Q: The target is a YcfA family protein from the Parcubacteria group.

Target sequence: MSKFLSMPKLKSVSYNEFVRKLLKAGYLPIRKSKHTIYLNTKKQITIPISHKHKNDIPKGLLNKLIKEMRISREEFYNL

Starting minibinder: ESELMELVRLMKEAYQEALQSFASQGFSSPEERERAKKMFRKFIGFFEEFVDELLEENPGEDEEVREEVREFKDEVVDEFERLLESL

In silico complex, binder last:
Amino acid sequence: MSKFLSMPKLKSVSYNEFVRKLLKAGYLPIRKSKHTIYLNTKKQITIPISHKHKNDIPKGLLNKLIKEMRISREEFYNL
Amino acid sequence: ESELMELVRLMKEAYQEALQSFASQGFSSPEERERAKKMFRKFIGFFEEFVDELLEENPGEDEEVREEVREFKDEVVDEFERLLESL
């Protein structure tokens, strides 16, 4: 199968599944207020997640967060 | 293994990697050592707090699973505190 044809369509994920992928990517939660802040100590990247998204992460927000993590969509879904 | 326990194990691994990196660096001064120890204590506190939050956010889990998570949390905190004491 061609790699360009295997690029996944963006699908929503549950909050817990998103957190699982963040943890697998080396992010750890370091602050809680209106947002939980996830820090990757090696990359020095922080990802803020609002508590309003406790059910599902909307596709638009998910796309933004994946870009902030500086990984491809394929890499994200393979976590 | 339950989804809750899997999340907590992944959380431990993320914190452990960060804390072991701090522990392995060596320190050029007593001030640098004390800053690292303070950060280490903060990370232990964060781990404990966020496991407690996961338990609060998942009240429908089997009570046996929830108790296993609490026991694991305490074991991990003890492990991290021993590592802190070795610095």
């Amino acid at each position: 199968m061609s790699k360009f044809l295997s690029m996944p369509k963006l699908k929503s994920v549950s909050y817990n599944e998103f957190v699982r992928k963040l943890l697998k990517a080396g992010y750890l939660p370091i602050r809680k207020s209106k947002h939980t802040i996830y820090l990757n100590t090696k990359k020095q990247i922080t990802i803020p997640i609002s508590h309003k998204h406790k059910n599902d992460i909307p596709k638009g927000l998910l796309n933004k967060l994946i870009k902030e993590m500086r990984i491809s969509r394929e890499e994200f879904y393979n976590l | 293994e339950s989804e809750l326990m899997e999340l907590v194990r992944l959380m431990k691994e993320a914190y452990q990697e960060a804390l072991q990196s701090f522990a392995s660096q060596g320190f050029s001064s007593p001030e640098e050592r004390e800053r690292a120890k303070k950060m280490f204590r903060k990370f232990i506190g964060f781990f404990e707090e966020f496991v407690d939050e996961l338990l609060e956010e998942n009240p429908g889990e089997d009570e046996e699973v929830r108790e296993e998570v609490r026991e694991f949390k305490d074991e991990v905190v003890d492990e991290f505190e021993r590592l802190l004491e070795s610095l």

A: Every structure and every verdict on binding here comes from prediction, not measurement.

Q: What does Ala18Gln, in the binder's first helix, do?

A: Its predicted effect is neutral. Alanine already rests against target Thr41, and glutamine keeps that contact while adding a hydrogen bond. The bond may only repay the cost of taking polar groups out of water. The starting design remains the parent, the best design so far, on which the next is built.

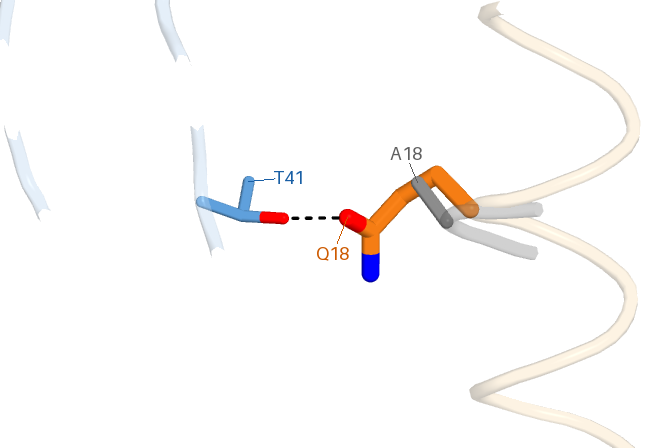
Ala18Gln beside target Thr41, with the old side chain in gray, the new one in orange and target residues in blue. Only one of the repeated predictions is pictured each time, with dashes for its possible hydrogen bonds; only those that persist from model to model count as bonds in the text.

Q: And Glu53Ile, in the second helix?

A: The predicted effect is positive, and this design becomes the parent. A salt bridge to target Lys32 gives way to nonpolar contact with the same residue. Lysine has a long hydrocarbon stem beneath its charge, and covering it may be worth more than an ion pair that competes with water.

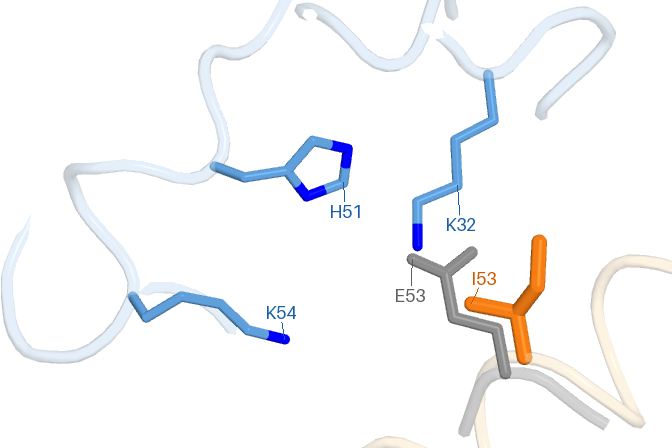
Glu53Ile with target Lys32, His51 and Lys54.

Q: What about Phe46Leu with Glu57Leu, both in that helix?

A: Together they have a positive predicted effect, and both carry forward. Leu46 lies against target Ile30, as phenylalanine did. Position 57 trades salt bridges with target Lys32 and Lys54 for contact with His51. Elsewhere, binder Leu7 and Asn58 engage target Asn16, while binder Phe43 leaves target Thr41. Leucine plausibly suits both an aliphatic neighbor and a histidine ring, but neither mutation can be credited alone.

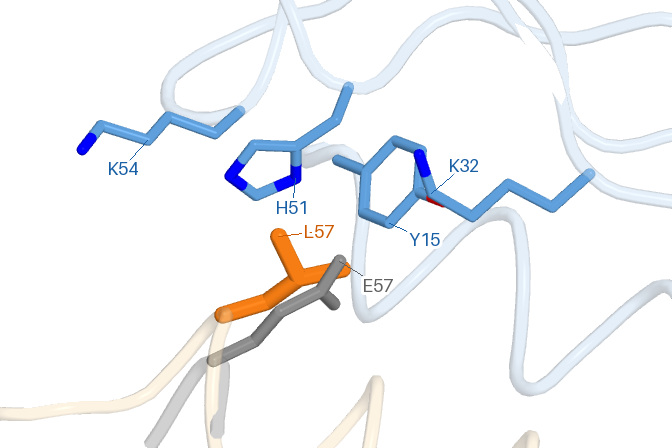
Glu57Leu among target Tyr15, Lys32, His51 and Lys54.

Q: How does Leu57Gln fare alongside Asn58His, in the adjoining loop?

A: The prediction is essentially unchanged, so the parent stays. Gln57 gives up target His51 and only grazes Lys32, and His58 loses the hydrogen bond to target Asn16. A new salt bridge between binder Glu3 and target Arg20 may offset those losses.

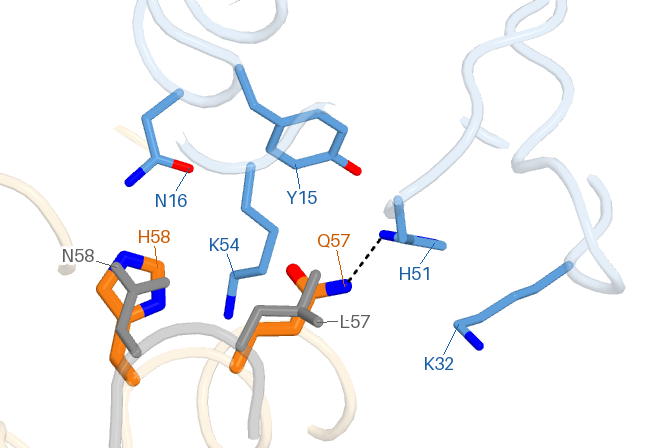
Leu57Gln and Asn58His with target Tyr15, Asn16, Lys32, His51 and Lys54.

Q: What happens with Phe43Ile, in the second helix?

A: The predicted effect is negative, and phenylalanine is kept. Its ring only brushes target Leu28, while isoleucine makes no lasting contact with the target. So faint a contact hardly explains the result; the ring may also support the binder's own fold.

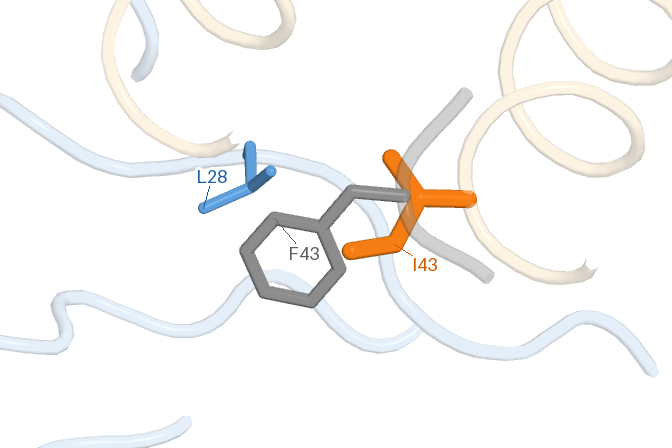
Phe43Ile near target Leu28.

Q: Suppose Tyr15Gln, in the first helix, is paired with Asn58His?

A: That has a strongly negative predicted effect, and neither mutation is kept. In the parent, binder Tyr15 lies against target Leu28 and Pro29 and hydrogen bonds to the Pro29 backbone, while binder Asn58 bonds to target Asn16. The mutant cannot be placed reliably on the target, so its contacts are unknown. Since His58 appears in an earlier neutral design, suspicion falls on losing the tyrosine.

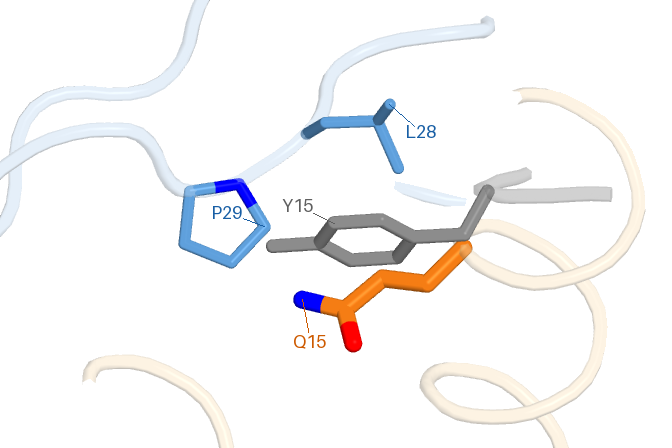
Tyr15Gln with target Leu28 and Pro29.

Q: What do Phe50Asn and Leu57Glu do in the second helix?

A: Their predicted effect is large and negative, so the parent stands. Binder Phe50 spreads across the target's strand residues Pro29, Ile30, Arg31, Lys32 and Thr36. Asparagine retains only Pro29, adding a hydrogen bond to its backbone. Glu57 still meets target His51 and forms hydrogen bonds with target Tyr15 and Lys54. These polar gains apparently cannot replace a broad aromatic contact, though the mutations are not separated here.

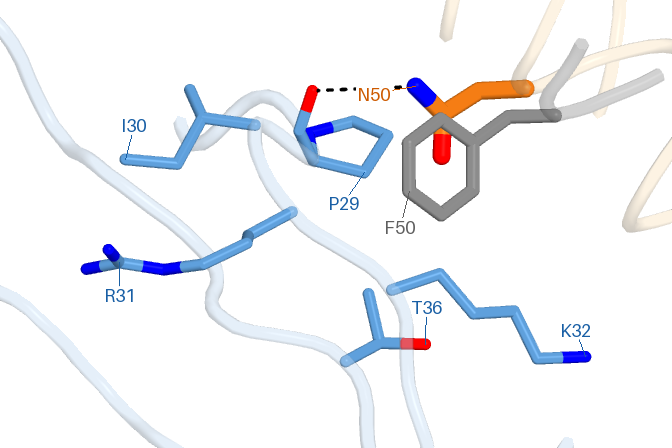
Phe50Asn against target Pro29, Ile30, Arg31, Lys32 and Thr36.

Q: And Leu10Ala with Ala14Gly, in the first helix?

A: The pair is strongly negative in the prediction and is dropped. Leu10 spans Arg20, Leu23 and Lys24 on the target's helix, whereas alanine reaches only Leu23. Gly14 keeps just a trace of alanine's contact with target Leu28, and binder Phe50 loses target Ile30. Less buried nonpolar surface is a likely cause, and glycine may also loosen the helix.

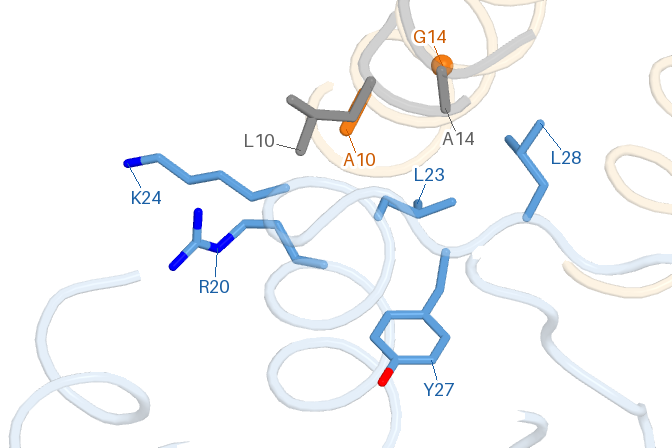
Leu10Ala and Ala14Gly with target Arg20, Leu23, Lys24, Tyr27 and Leu28.

Q: What comes of Tyr15Leu together with Asn58Tyr?

A: A strongly negative predicted effect, leaving the parent in place. No dependable arrangement of the complex emerges, so there are no new contacts to compare. Leucine is hydrophobic but lacks tyrosine's ring and hydroxyl, so its side chain could not bond to the backbone of target Pro29. Replacing binder Asn58, the partner of target Asn16, may contribute too.

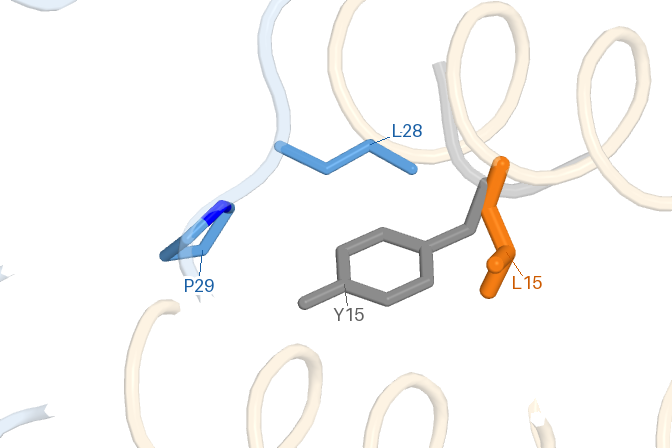
Tyr15Leu beside target Leu28 and Pro29.

Q: What does Tyr15Gln do by itself?

A: Alone, its predicted effect is strongly negative, so tyrosine stays. Glutamine merely skims target Leu28 and loses Pro29, including the backbone hydrogen bond. Binder Phe50 also trades target Pro29 and Ile30 for Val19, and binder Glu17 loses its salt bridge to target Lys42. This isolates position 15 and suggests that the tyrosine holds neighboring parts of the interface in register.

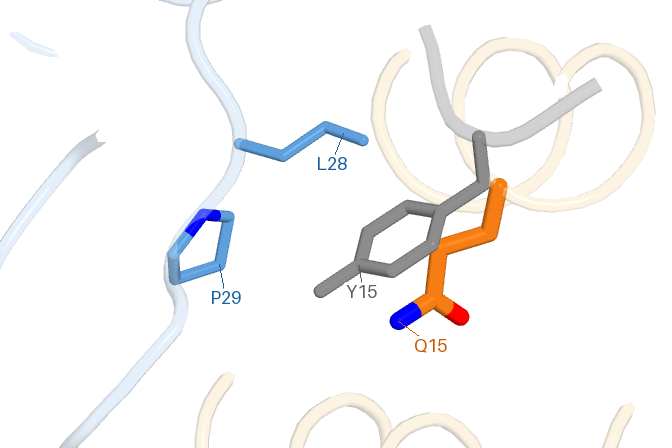
Tyr15Gln next to target Leu28 and Pro29.

Q: How about Glu3Asn, early in the first helix, with Asn58His?

A: Here the predicted effect is negative, and neither is adopted. Position 3 swaps a glancing contact with target Asn16 for one with Arg20. His58 again lacks the hydrogen bond to target Asn16, and binder Leu57 leaves target His51. Those losses may outweigh a new salt bridge from binder Glu6 to target Arg20, but similar losses occur in an earlier neutral design, so the explanation is incomplete.

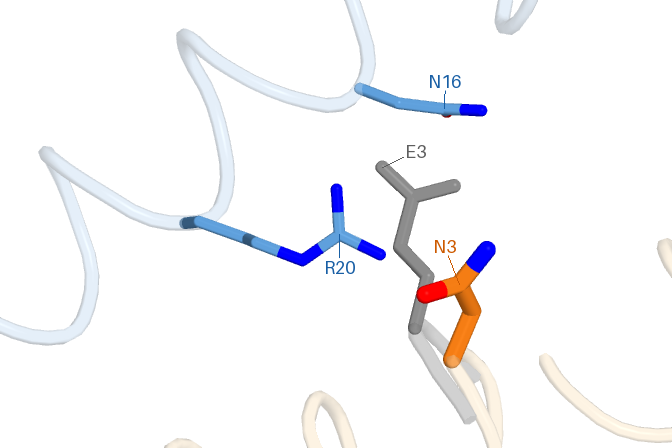
Glu3Asn with target Asn16 and Arg20.

Q: What about Ala18Tyr in the first helix and Leu57Glu in the second?

A: The predicted effect is positive, making this design the parent. Ala18 has only a marginal contact with target Leu28 at this stage, whereas tyrosine settles against target Thr41. Position 57 returns to its original glutamate and keeps target His51, and binder Glu3 gains a hydrogen bond to target Asn16. The ring may add buried surface and the acid may suit a lysine-rich region, but their shares are unknown.

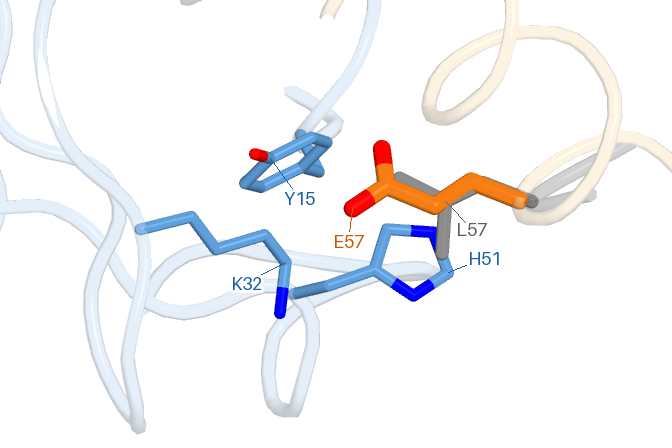
Leu57Glu with target Tyr15, Lys32 and His51.

Q: What follows from Glu3Lys combined with Leu46Thr?

A: A large negative predicted effect, so both are discarded. Lys3 loses glutamate's hydrogen bond and close fit with target Asn16 and finds no stable partner. Thr46 still touches target Ile30, though it is smaller and more polar than leucine. A positive charge near target Arg20, poorer cover for Ile30, or both could be responsible.

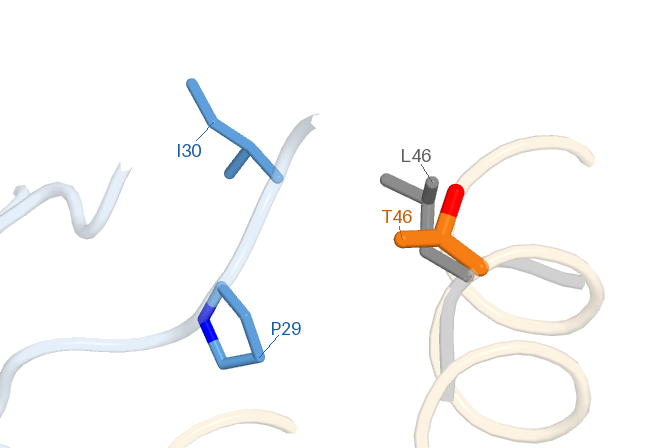
Leu46Thr beside target Pro29 and Ile30.

Q: And Phe50Val on its own?

A: Its predicted effect is strongly negative, and the parent is retained. In place of the ring's broad contact, valine only brushes target Pro29, Thr36 and Tyr38. The binder shifts, its Glu3 leaving target Asn16 and approaching the like charge of target Glu17, and the salt bridge to target Lys42 disappears. Being hydrophobic seems insufficient here without phenylalanine's reach and flat face.

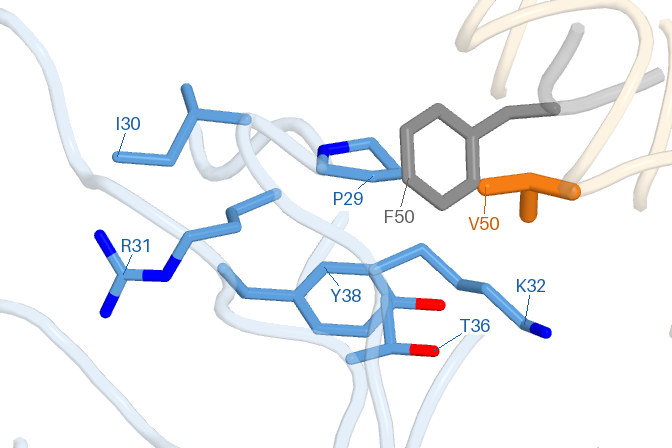
Phe50Val with target Pro29, Ile30, Arg31, Lys32, Thr36 and Tyr38.

Q: How does a design with Phe50Thr and Asn58Met do?

A: The effect is predicted to be strongly negative, and neither carries forward. The binder moves on the target: Thr50 meets target Leu23 and Pro29, and Met58 lies against target Arg20 instead of bonding to Asn16. Binder Glu3 and Leu7 also leave target Asn16 for Lys24. Despite the second mutation, this fits the idea that small residues at position 50 cannot hold the strand surface.

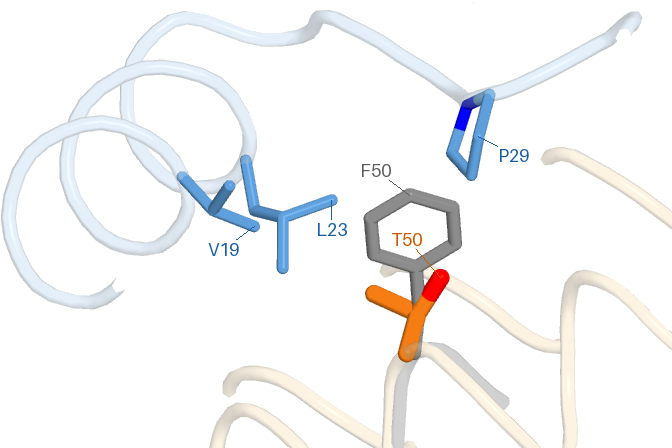
Phe50Thr with target Val19, Leu23 and Pro29, the old binder superimposed on the new pose.

Q: What does Glu57Asn do?

A: It has a negative predicted effect, so glutamate stays. Glu57 rests against target His51, while the shorter, uncharged asparagine makes only faint contact with target Tyr15 and His51. Binder Glu3 also loses its hydrogen bond to target Asn16. Those weakened contacts together may account for the decline.

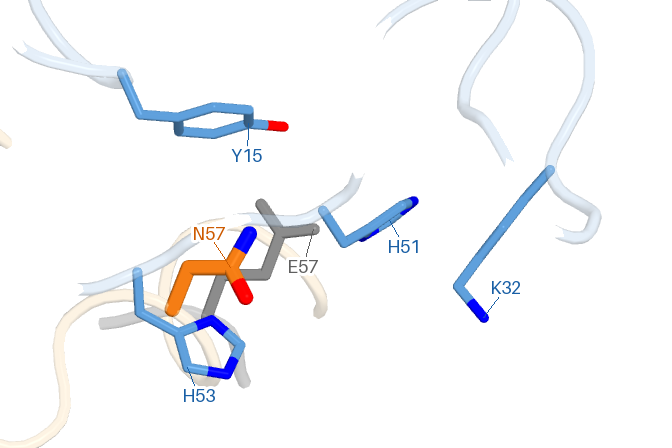
Glu57Asn among target Tyr15, Lys32, His51 and His53.

Q: And Glu6Trp with Ala14Ile, both in the first helix?

A: The predicted effect is strongly negative, and the pair is set aside. In the parent, Glu6 forms a salt bridge with target Arg20, and Ala14 lightly touches target Leu23, Tyr27 and Leu28. The mutant's placement is too uncertain to read contacts from. Tryptophan removes the charge and isoleucine may crowd a tight space, but either could be the cause.

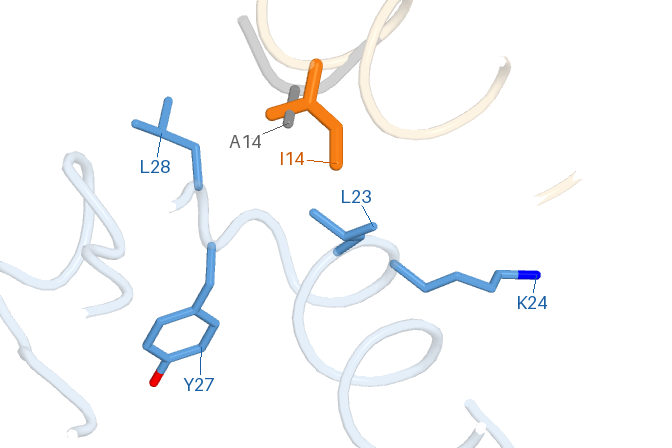
Ala14Ile with target Leu23, Lys24, Tyr27 and Leu28.

Q: What about Ala14Gly alone?

A: The predicted effect is neutral, and the parent keeps alanine. Glycine still grazes target Leu28, although binder Met11 loses target Leu23 and binder Phe43 loses target Leu28. The methyl group appears dispensable, which points to Leu10Ala as the likelier problem in the earlier pair, albeit in a different parent.

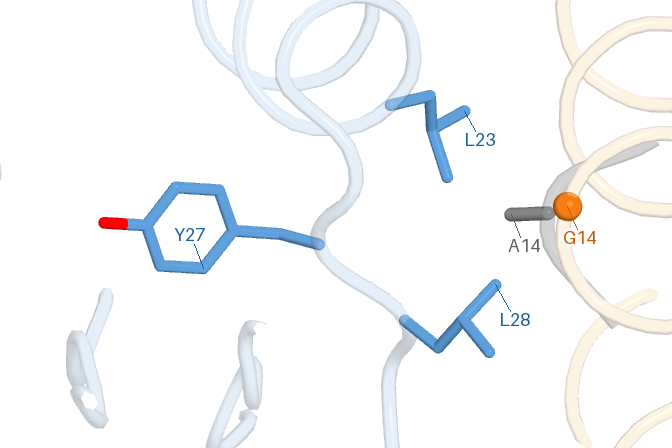
Ala14Gly near target Leu23, Tyr27 and Leu28.

Q: What happens with Glu3Gln and Glu57Tyr?

A: The prediction is about level, so the parent is unchanged. Gln3 loses the hydrogen bond to target Asn16 and only skims that residue and target Glu17. Tyr57 lies against target Tyr15 as well as His51, and binder Glu6 fits more closely against target Arg20. A gain and a loss may cancel, or both mutations may matter little.

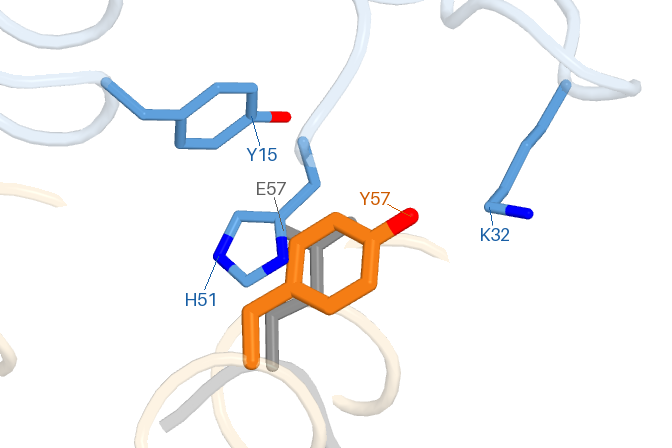
Glu57Tyr with target Tyr15, Lys32 and His51.

Q: Which design is best overall?

A: The one produced by Ala18Tyr with Leu57Glu. It differs from the start by Ala18Tyr, Phe46Leu and Glu53Ile, since position 57 has returned to glutamate. The combined predicted effect is strongly positive, and the interface is modelled with confidence.

Its sequence: ESELMELVRLMKEAYQEYLQSFASQGFSSPEERERAKKMFRKFIGLFEEFVDILLEENPGEDEEVREEVREFKDEVVDEFERLLESL

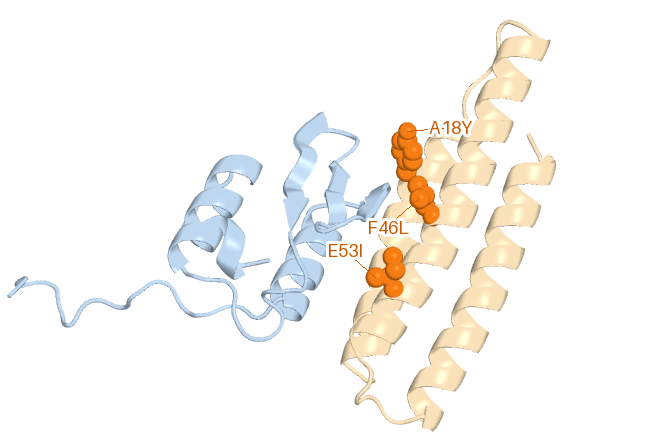
The whole final complex, with the target in pale blue, the binder in pale orange and side chains that differ from the start as orange spheres.

Q: What does this target want from a binder?

A: The predictions favor aromatic anchors against the target's strands. Binder Tyr15 covers target Leu28 and Pro29 and bonds to the backbone, while binder Phe50 spans target Pro29 through Lys32, plus Thr36. Every design replacing either, whether with a polar or an aliphatic residue, is predicted to be far worse.

Around those anchors, they favor nonpolar side chains: Leu10 against the target's helix, Phe43 near target Leu28, and Ile53 against target Lys32 in place of a salt bridge. Leu46 on target Ile30 and Tyr18 on target Thr41 belong to favorable pairs, so their individual worth is less certain.

The favored design also has polar links, from binder Glu3 and Asn58 to target Asn16, binder Glu6 to target Arg20, and binder Glu17 to target Lys42. Binder position 57, near target His51, accepts several side chains in combination with other mutations, though asparagine does worse than glutamate.

The predictions argue against shrinking the anchors or expecting an extra hydrogen bond to replace them. Less directly, because the evidence comes from pairs, they also discourage trimming binder Leu10, adding bulk at positions 6 and 14, and placing lysine at 3 or threonine at 46.